Target, the tryptophan synthase alpha chain from bacteria: MTDQNNSQHATRNTQHPTPNSPHSKKLNIYFTAGIPKLEDTPEIMKLIQHSGAQIMEIGMPYSDPVADGPVIQKAHEIALKNGMTIARLFSQLKSVKDEIKIPIVLMGYINPILSFGFEEFCKECKDSGVSGLIIPDLPPIEFEKNYGKILGKFGLNFIFLVTPETPDERIKYLDSLSSGFLYAVSSSSTTGNNAKEINNEEYLQRLADLNLKNPVMVGFGIKNKSDFEKVTEKAAGGIIGTAFVNILLENKDWATKGESFIRSIIN

Starting nanobody, numbered sequentially along the chain: QVQLQESGGGLVQPGGSLRLSCAASGSISSSDNVGWYRQAPGKQREPVAISFGGGFTLYAEPVKGRFTISRDNAQNKVYLQMNSLKPEDTAVYYCWLYSVRRQLESWGQGTQVTVSS

This is the structural model for those sequences.
């Protein structure tokens, strides 16, 4: 058990929250690095923390971000056009390393990470204060046989995704490989009507009934405080990406609107 | 669920060639990872070749320069061209697909490759 509760200690938090913190309602805010402008990423990180989020998730832009929805895919496109790279992101993360106290999770796709060099990427993550990784296209079997050992060498957590289609035995397998949290996403179909809402409640209950090792973070169905409260009745927290990314993409008073949005979820 | 069926295995002399084919029952997205794994008697299943959705390809060290993975997403097929075969390549070869969108993997039933003098 780490002593990360010491509010008087100005240390970087390089570890995920402890496993089995099920009574803490966690808000994780996702954004894509390099939007609206290339240089905004450090200021957005400070905004997220200042506004009261407990985790931040930073997307490394890629040309084919197939695990992301259309708003976030557009954000990837803009970030690449702005010139964001993994190397530039590491430089930016280092520039705010001593100021950011909440966990940083990077989300990215395997090809750019392999091109950077997987072990060197993990070293840069550690040196930059990153606590964990989400790589949706890294196959679990390859993680188990090889890449997981490299991540462990640098003390990095790895987060796997589950969907409503994922069978219970596979959920348990993914949970056994995961650290930090387990990321529950919806199906690839559009959300919003009553039938899909009922299926999502059954899905969240099913996850809760499995008594998993890792806390579950829900990455869908959260637009406001009421949604967040409902999701966190059965899960450890929620991940909001699209709504926050839309604020950044509008690029009109995003600091004020972003803070107001985050505070509206947690207050 | 995507179902995978391998074909093209068999008995071959050392130095020979085989081409394995894998037919998928559903669509192979350009974003999906596809690959070949093998399991020799008494050994663990090991990766042979993986074609990631973005075109990055990994080969196990013992097969580099001899084996080539290719994919035909339009026909839902994956291939493994195996040249300069050696007795140590003898194994059951499994087609494998990882759907990134669905976060699910699928395995074929396997096809036997035997390299014997």
């Amino acid at each position: 058990m780490t002593d990360q509760n010491n509010s008087q200690h100005a240390t970087r938090n390089t570890q995920h929250p402890t496993p089995n913190s099920p009574h803490s309602k966690k808000l994780n805010i996702y954004f894509t690095a390099g939007i609206p402008k290339l240089e905004d990423t450090p200021e957005i990180m400070k905004l997220i923390q200042h506004s009261g989020a407990q985790i931040m998730e930073i997307g490394m832009p890629y040309s084919d971000p197939v695990a992301d929805g259309p708003v976030i895919q557009k954000a990837h496109e803009i970030a690449l056009k702005n010139g964001m790279t993994i190397a530039r992101l590491f430089s930016q993360l280092k520039s705010v390393k001593d100021e950011i106290k909440i966990p940083i999770v990077l989300m990215g796709y395997i090809n750019p990470i392999l091109s950077f060099g997987f072990e060197e990427f993990c070293k840069e993550c550690k040196d930059s204060g990153v606590s964990g990784l989400i790589i949706p296209d890294l196959p679990p079997i390859e993680f188990e046989k090889n890449y997981g050992k490299i991540l462990g060498k640098f003390g990095l957590n790895f987060i796997f995704l589950v969907t409503p289609e994922t069978p219970d035995e596979r959920i348990k397998y993914l949970d056994s490989l995961s650290s930090g949290f387990l990321y529950a996403v919806s199906s690839s179909s559009t959300t919003g009507n009553n039938a899909k809402e009922i299926n999502n409640e059954e899905y969240l209950q099913r996850l809760a009934d499995l008594n998993l090792k890792n806390p579950v973070m829900v990455g869908f169905g959260i637009k406001n405080k009421s949604d967040f409260e409902k999701v966190t009745e059965k899960a450890a927290g929620g991940i909001i990406g699209t709504a926050f990314v839309n604020i950044l993409l509008e690029n009109k008073d995003w600091a004020t609107k972003g803070e107001s949005f985050i505070r509206s979820i947690i207050n | 669920q995507v179902q995978l069926q391998e074909s093209g295995g068999g008995l071959v002399q050392p130095g020979g060639s085989l081409r394995l084919s894998c037919a998928a029952s559903g669509s192979i997205s350009s974003s999906d990872n596809v690959g070949w794994y093998r399991q020799a008697p008494g050994k663990q299943r090991e990766p042979v070749a993986i074609s990631f959705g973005g075109g990055f390809t990994l080969y196990a060290e013992p097969v580099k320069g001899r084996f080539t993975i290719s994919r035909d997403n339009a026909q839902n097929k994956v291939y493994l061209q195996m040249n300069s075969l050696k007795p140590e390549d003898t194994a059951v070869y499994y087609c494998w697909l990882y759907s990134v969108r669905r976060q699910l993997e699928s395995w074929g039933q396997g096809t036997q490759v035997t390299v014997s003098s």

All structures and binding outcomes here come from prediction, with nothing measured.

## Mutant 1: G54D+Y98F

In the binder's CDR2, Gly54 grazes target Tyr62 and Asn111. In CDR3, Tyr98 hydrogen-bonds to the target's Pro136 backbone and rests against Asp137, Pro139 and Pro140. The pair is computed to be strongly unfavorable. Asp54 bonds to Tyr62 and Asn111, but Phe98 keeps only Pro139 and Pro140, and the binder shifts. Either the missing hydroxyl or the bulk replacing glycine could be responsible.

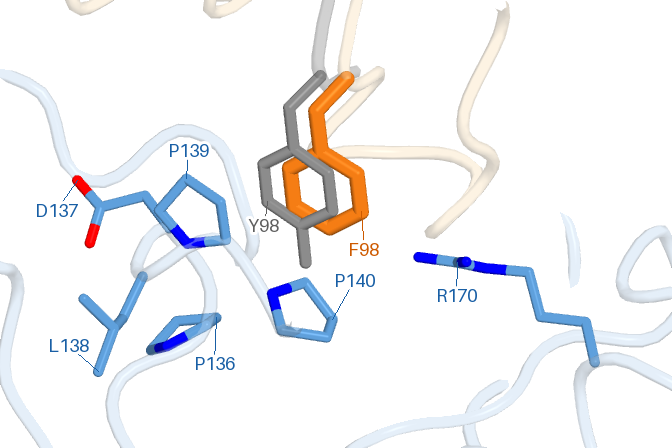
Y98F beside target Pro136, Asp137, Pro139 and Pro140, with the old side chain gray, the new one orange and target residues blue. Throughout, dashed lines are the polar contacts of just the one model drawn; the text goes by what most predictions agree on, which may be fewer bonds.

## Mutant 2: N33R+Q103Y

Binder Asn33, in CDR1, bonds to the target's Asp137 backbone. Gln103, in CDR3, bonds to the target's Pro136 backbone, touches Leu161 and Thr163, and reaches Arg170 through its own backbone. These changes are expected to hurt badly. Arg33 forms a salt bridge with Asp137, but Tyr103 retains neither hydrogen bond, and binder Val100 leaves Pro136. The larger side chains may fit poorly, though their effects cannot be separated.

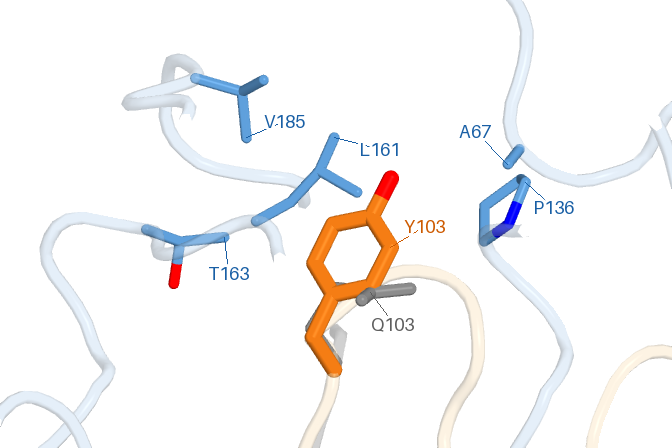
Q103Y near target Pro136, Leu161 and Thr163.

## Mutant 3: S30A

Ser30, in the binder's CDR1, has no consistent contact with the target. Predicted binding is essentially unchanged, and the starting design stays. Ala30 has no regular partner either, so the hydroxyl probably contributes little.

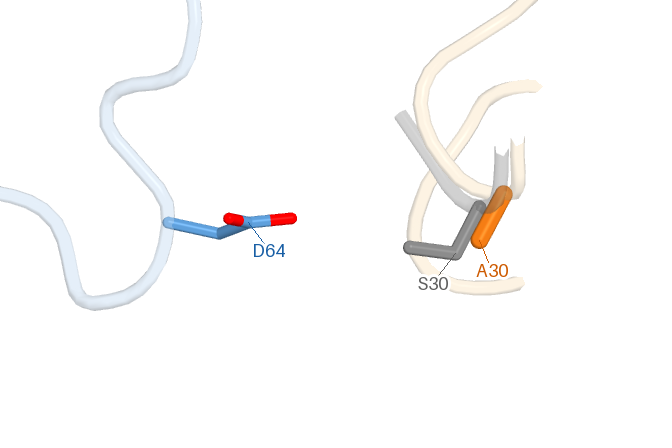
S30A with target Asp64.

## Mutant 4: R102K+L104I

In CDR3, binder Arg102 forms a salt bridge with target Glu165, while Leu104 skims Glu165, Thr166, Pro167 and Arg170. The combination is computed to be favorable and becomes the best design so far. Lys102 keeps the bridge and adds bonds from its backbone to Thr163 and Thr166, while Ile104 settles against Glu165, Thr166 and Pro167. CDR3 seems to fit this target loop more closely, but neither change can be credited alone.

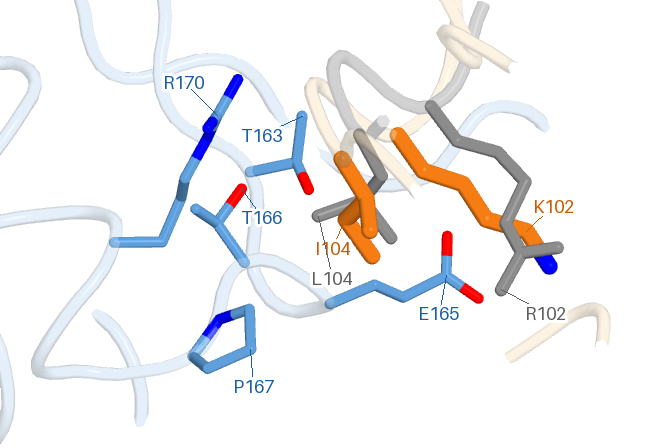
R102K+L104I beside target Thr163, Glu165, Thr166 and Pro167.

## Mutant 5: Y98F+I104R

Binder Tyr98 holds the target's Pro136 backbone, and Ile104 lies against Glu165 through Pro167. Replacing both is expected to hurt severely. Phe98 keeps its packing but cannot make the hydrogen bond, and Arg104 only brushes Glu165 and Pro167. Either loss could loosen CDR3.

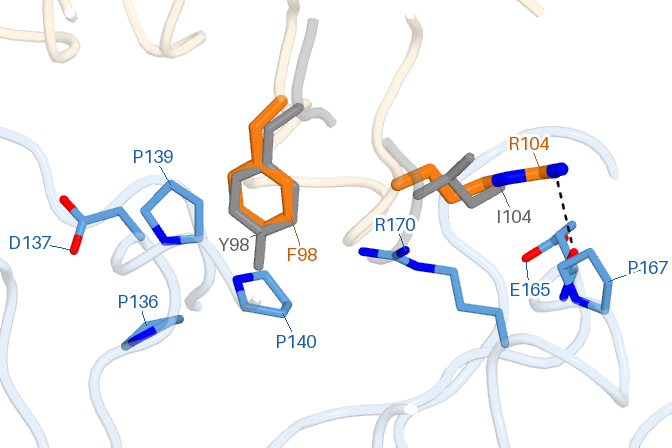
Y98F+I104R with target Pro136, Pro139, Glu165 and Pro167.

## Mutant 6: N33R+I50N

Binder Asn33 bonds to the target's Asp137 backbone, and Ile50, in CDR2, leans on target Glu142. The result is computed to be highly unfavorable. Arg33 keeps the bond and forms a salt bridge with Glu142, but Asn50 hardly reaches that glutamate, and binder Tyr37 and Pro47 lose it. The new charge pair apparently fails to make up for the framework and CDR2 contacts around Glu142.

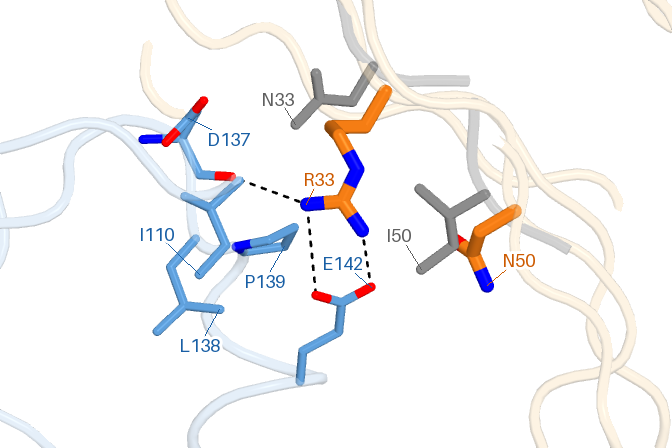
N33R+I50N near target Asp137, Pro139 and Glu142.

## Mutant 7: F52A+F56L

In the binder's CDR2, Phe52 touches target Ile110 and Pro139, and Phe56 touches Ile110 and Asn111. Shrinking both is expected to hurt greatly. Ala52 makes no lasting contact, and Leu56 keeps only Asn111. Neither now covers Ile110, which suggests that this hydrophobic patch needs larger side chains.

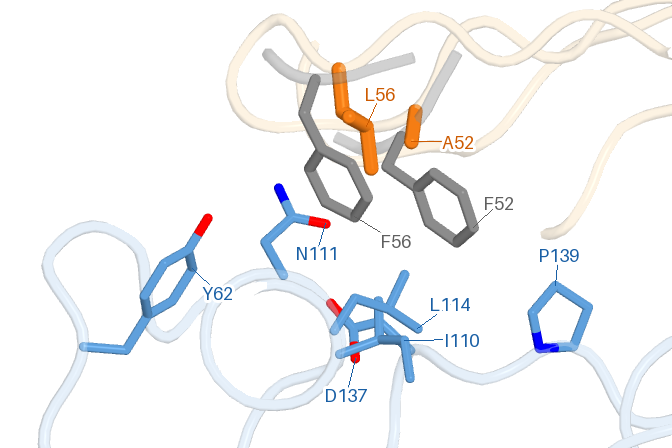
F52A+F56L facing target Ile110, Asn111 and Pro139.

## Mutant 8: R101L

Binder Arg101, in CDR3, makes glancing contact with target Val66, Thr163 and Ser188. Leucine is computed to be favorable, and this becomes the best design so far. Leu101 touches Val66, Ala67 and Thr163 only lightly, while binder Glu105 gains target Pro140. Removing a charge with no acidic partner may help, but the contacts offer little explanation.

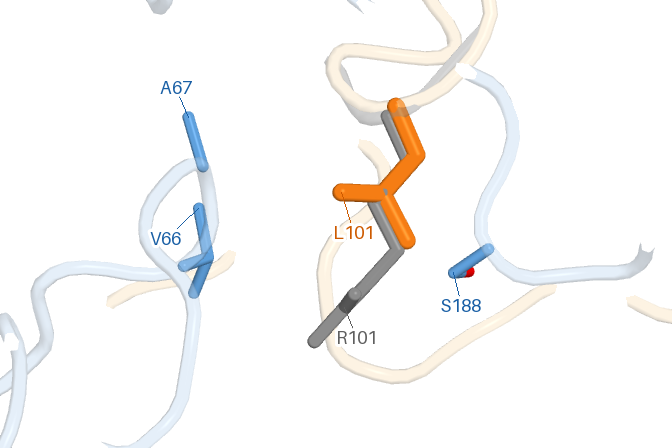
R101L near target Val66, Ala67 and Ser188.

## Mutant 9: F52L

Binder Phe52 spans target Ile110 and Pro139. This single change is computed to be very unfavorable. Leu52 loses Pro139 and merely grazes Ile110, Asn111 and Leu114, while binder Phe56 moves from Ile110 to Leu114. Hydrophobicity alone seems insufficient without the ring's reach and flat face.

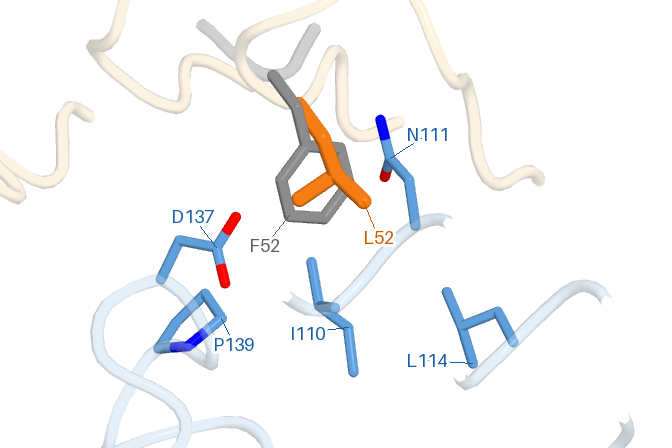
F52L with target Ile110, Leu114 and Pro139.

## Mutant 10: I104R

Binder Ile104 now rests on target Thr166 and Pro167. Arginine is expected to hurt considerably. It keeps only Pro167 and forms no salt bridge with nearby Glu165. Binder Tyr98 and Lys102 also lose their bonds to Pro136 and Thr163, respectively, so a compact hydrophobe here probably steadies CDR3. This change could have been enough to account for mutant 5.

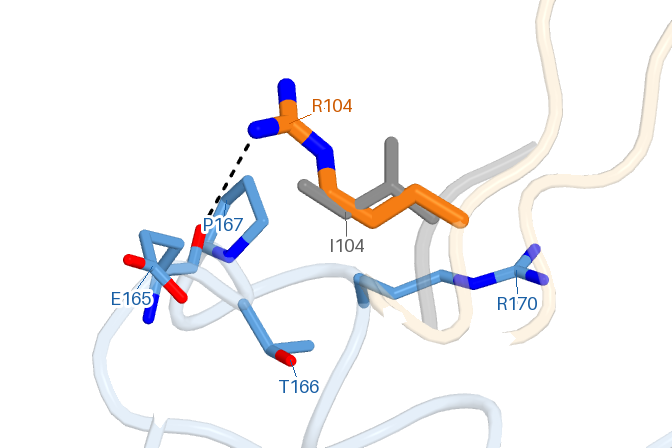
I104R beside target Glu165, Thr166 and Pro167.

## Mutant 11: F52P

The ring of binder Phe52 lies against target Ile110 and Pro139. With proline, the change is computed to be strongly unfavorable. Pro52 has no stable contact, and binder Phe56 loses both Ile110 and Asn111. As with alanine and leucine, the missing ring is the likely cause, and proline may also distort CDR2.

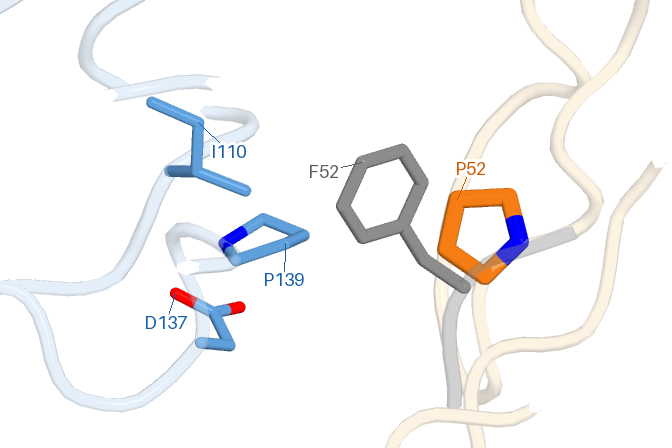
F52P near target Ile110, Asp137 and Pro139.

## Mutant 12: F56D

Binder Phe56 covers target Ile110 and Asn111. Aspartate is expected to hurt a great deal. It hydrogen-bonds to Asn111 but gives up Ile110, and binder Phe52 loses Pro139. A small charged group seems a poor substitute on this largely nonpolar surface, and the two rings may support each other.

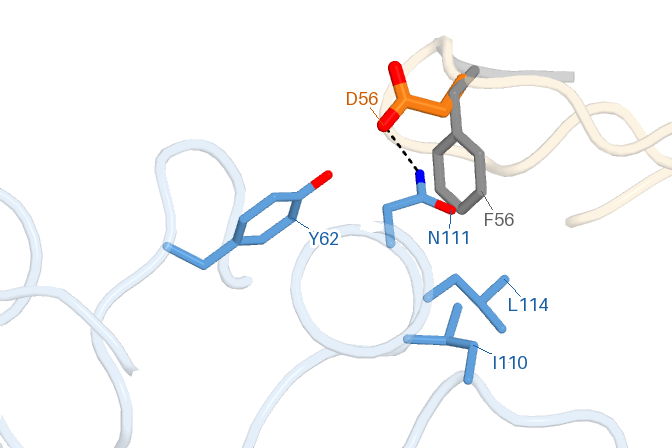
F56D facing target Ile110, Asn111 and Leu114.

## Mutant 13: N33V

Binder Asn33 donates a hydrogen bond to the target's Asp137 backbone. Valine is expected to help, making this the best design so far. Val33 only brushes Asp137 and Pro139, and binder Phe56 trades Ile110 for Leu114. The bond appears dispensable. A small nonpolar residue may be easier to bury here, although the contacts do not account for the gain.

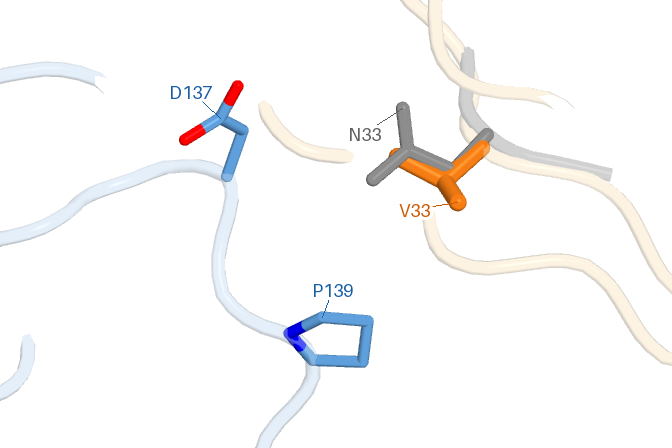
N33V beside target Asp137 and Pro139.

## Mutant 14: L58Y+Y98L

Binder Leu58, in CDR2, just reaches target Leu114, while Tyr98 bonds to the Pro136 backbone and lies along Asp137, Pro139 and Pro140. Together the changes are computed to be unfavorable, and the design is not kept. Tyr58 finds no steady partner, Leu98 loses Pro136 and Pro139, and binder Trp96 leaves target Ile141. Losing Tyr98 is a plausible cause, but it is not isolated.

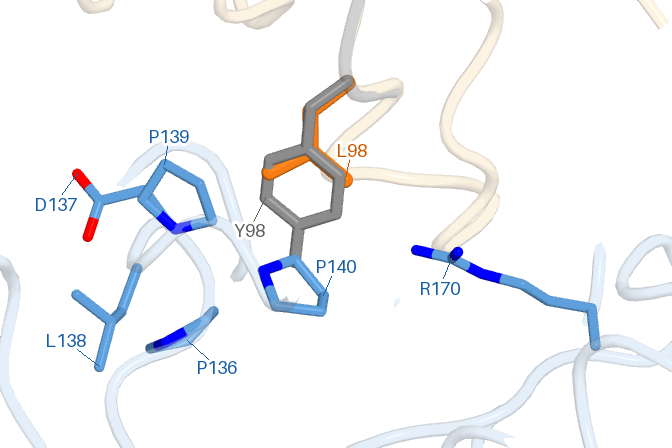
Y98L with target Pro136, Asp137, Pro139 and Pro140.

## Mutant 15: L101I+E105L

In CDR3, binder Leu101 lightly touches target Val66, Ala67, Thr163 and Ser188. Glu105 lies against target Pro140 and Ile141 and forms a salt bridge with Arg170. This pair is expected to hurt substantially. Ile101 remains peripheral, Leu105 keeps only Ile141, and binder Tyr98 loses its Pro136 bond. The broken salt bridge is the likelier cause, though Ile101 may contribute.

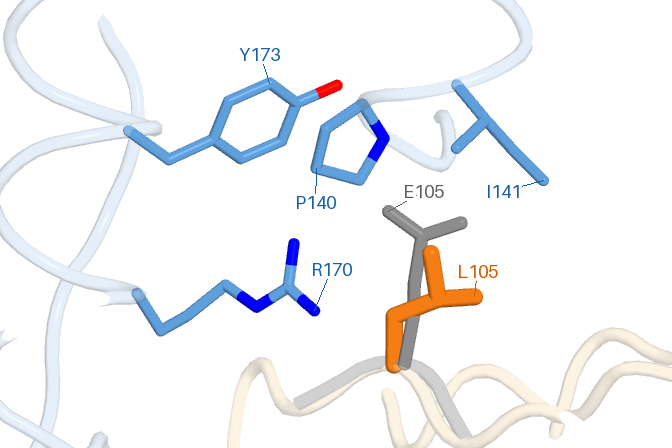
E105L near target Pro140, Ile141 and Arg170.

## Mutant 16: E105D

Binder Glu105 pairs with target Arg170 and touches Pro140 and Ile141. The shorter acid is computed to be about neutral, so glutamate stays. Asp105 loses the packing but preserves the salt bridge. Taken with mutant 15, this suggests that charge matters more than length here.

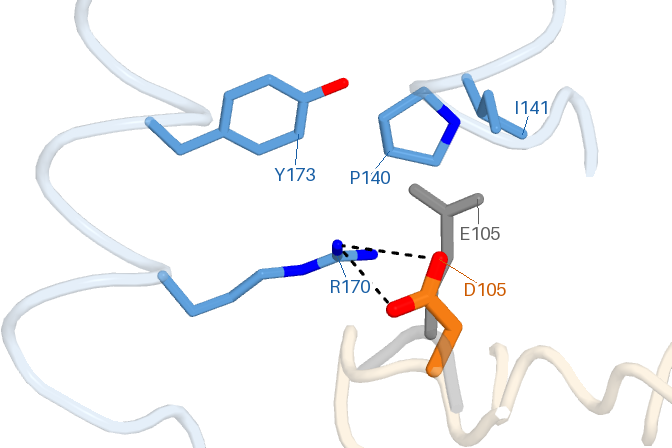
E105D with target Pro140, Ile141 and Arg170.

## The final design and what the target wants

The best design overall is mutant 13, carrying N33V+R101L+R102K+L104I. Its predicted binding is far better than that of the starting design, and its interface is modelled with confidence.

Final sequence: QVQLQESGGGLVQPGGSLRLSCAASGSISSSDVVGWYRQAPGKQREPVAISFGGGFTLYAEPVKGRFTISRDNAQNKVYLQMNSLKPEDTAVYYCWLYSVLKQIESWGQGTQVTVSS

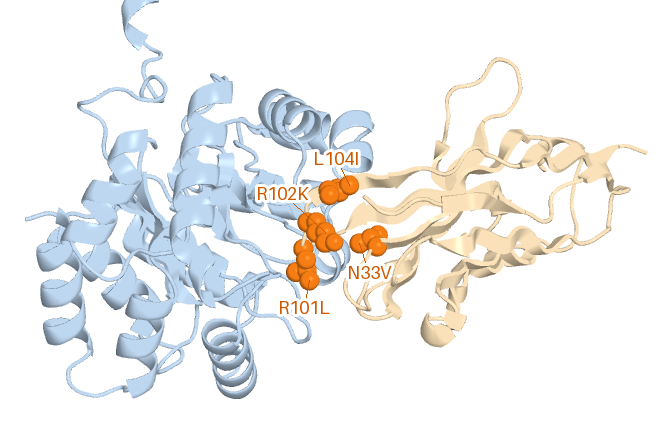
The final complex, with the target pale blue, the binder pale orange and the side chains that differ from the start as orange spheres.

The predictions favor phenylalanine at binder positions 52 and 56, covering target Ile110, Asn111, Leu114 and Pro139. They also appear to favor Tyr98, whose ring lies along the target's Asp137–Pro140 stretch while its hydroxyl reaches the Pro136 backbone, although that position is never changed alone.

Further along CDR3, the preferred arrangement is Lys102 near target Glu165, a compact hydrophobe at 104 against Thr166 and Pro167, and an acid at 105 for Arg170. Valine at 33 and leucine at 101 are favored over the original polar residues despite their light contact. Binder Tyr37, Pro47, Ile50, Trp96 and Trp107 surround target Ile141 and Glu142, and Gln103 meets Leu161 and Arg170. These are sensible to retain, but none is tested individually.

The predictions argue against smaller residues at 52, aspartate at 56 and arginine at 104. On the weaker evidence of paired changes, they also discourage arginine at 33 and removing the charge at 105. A new hydrogen bond or salt bridge is not expected to help this interface when close packing is lost along with it.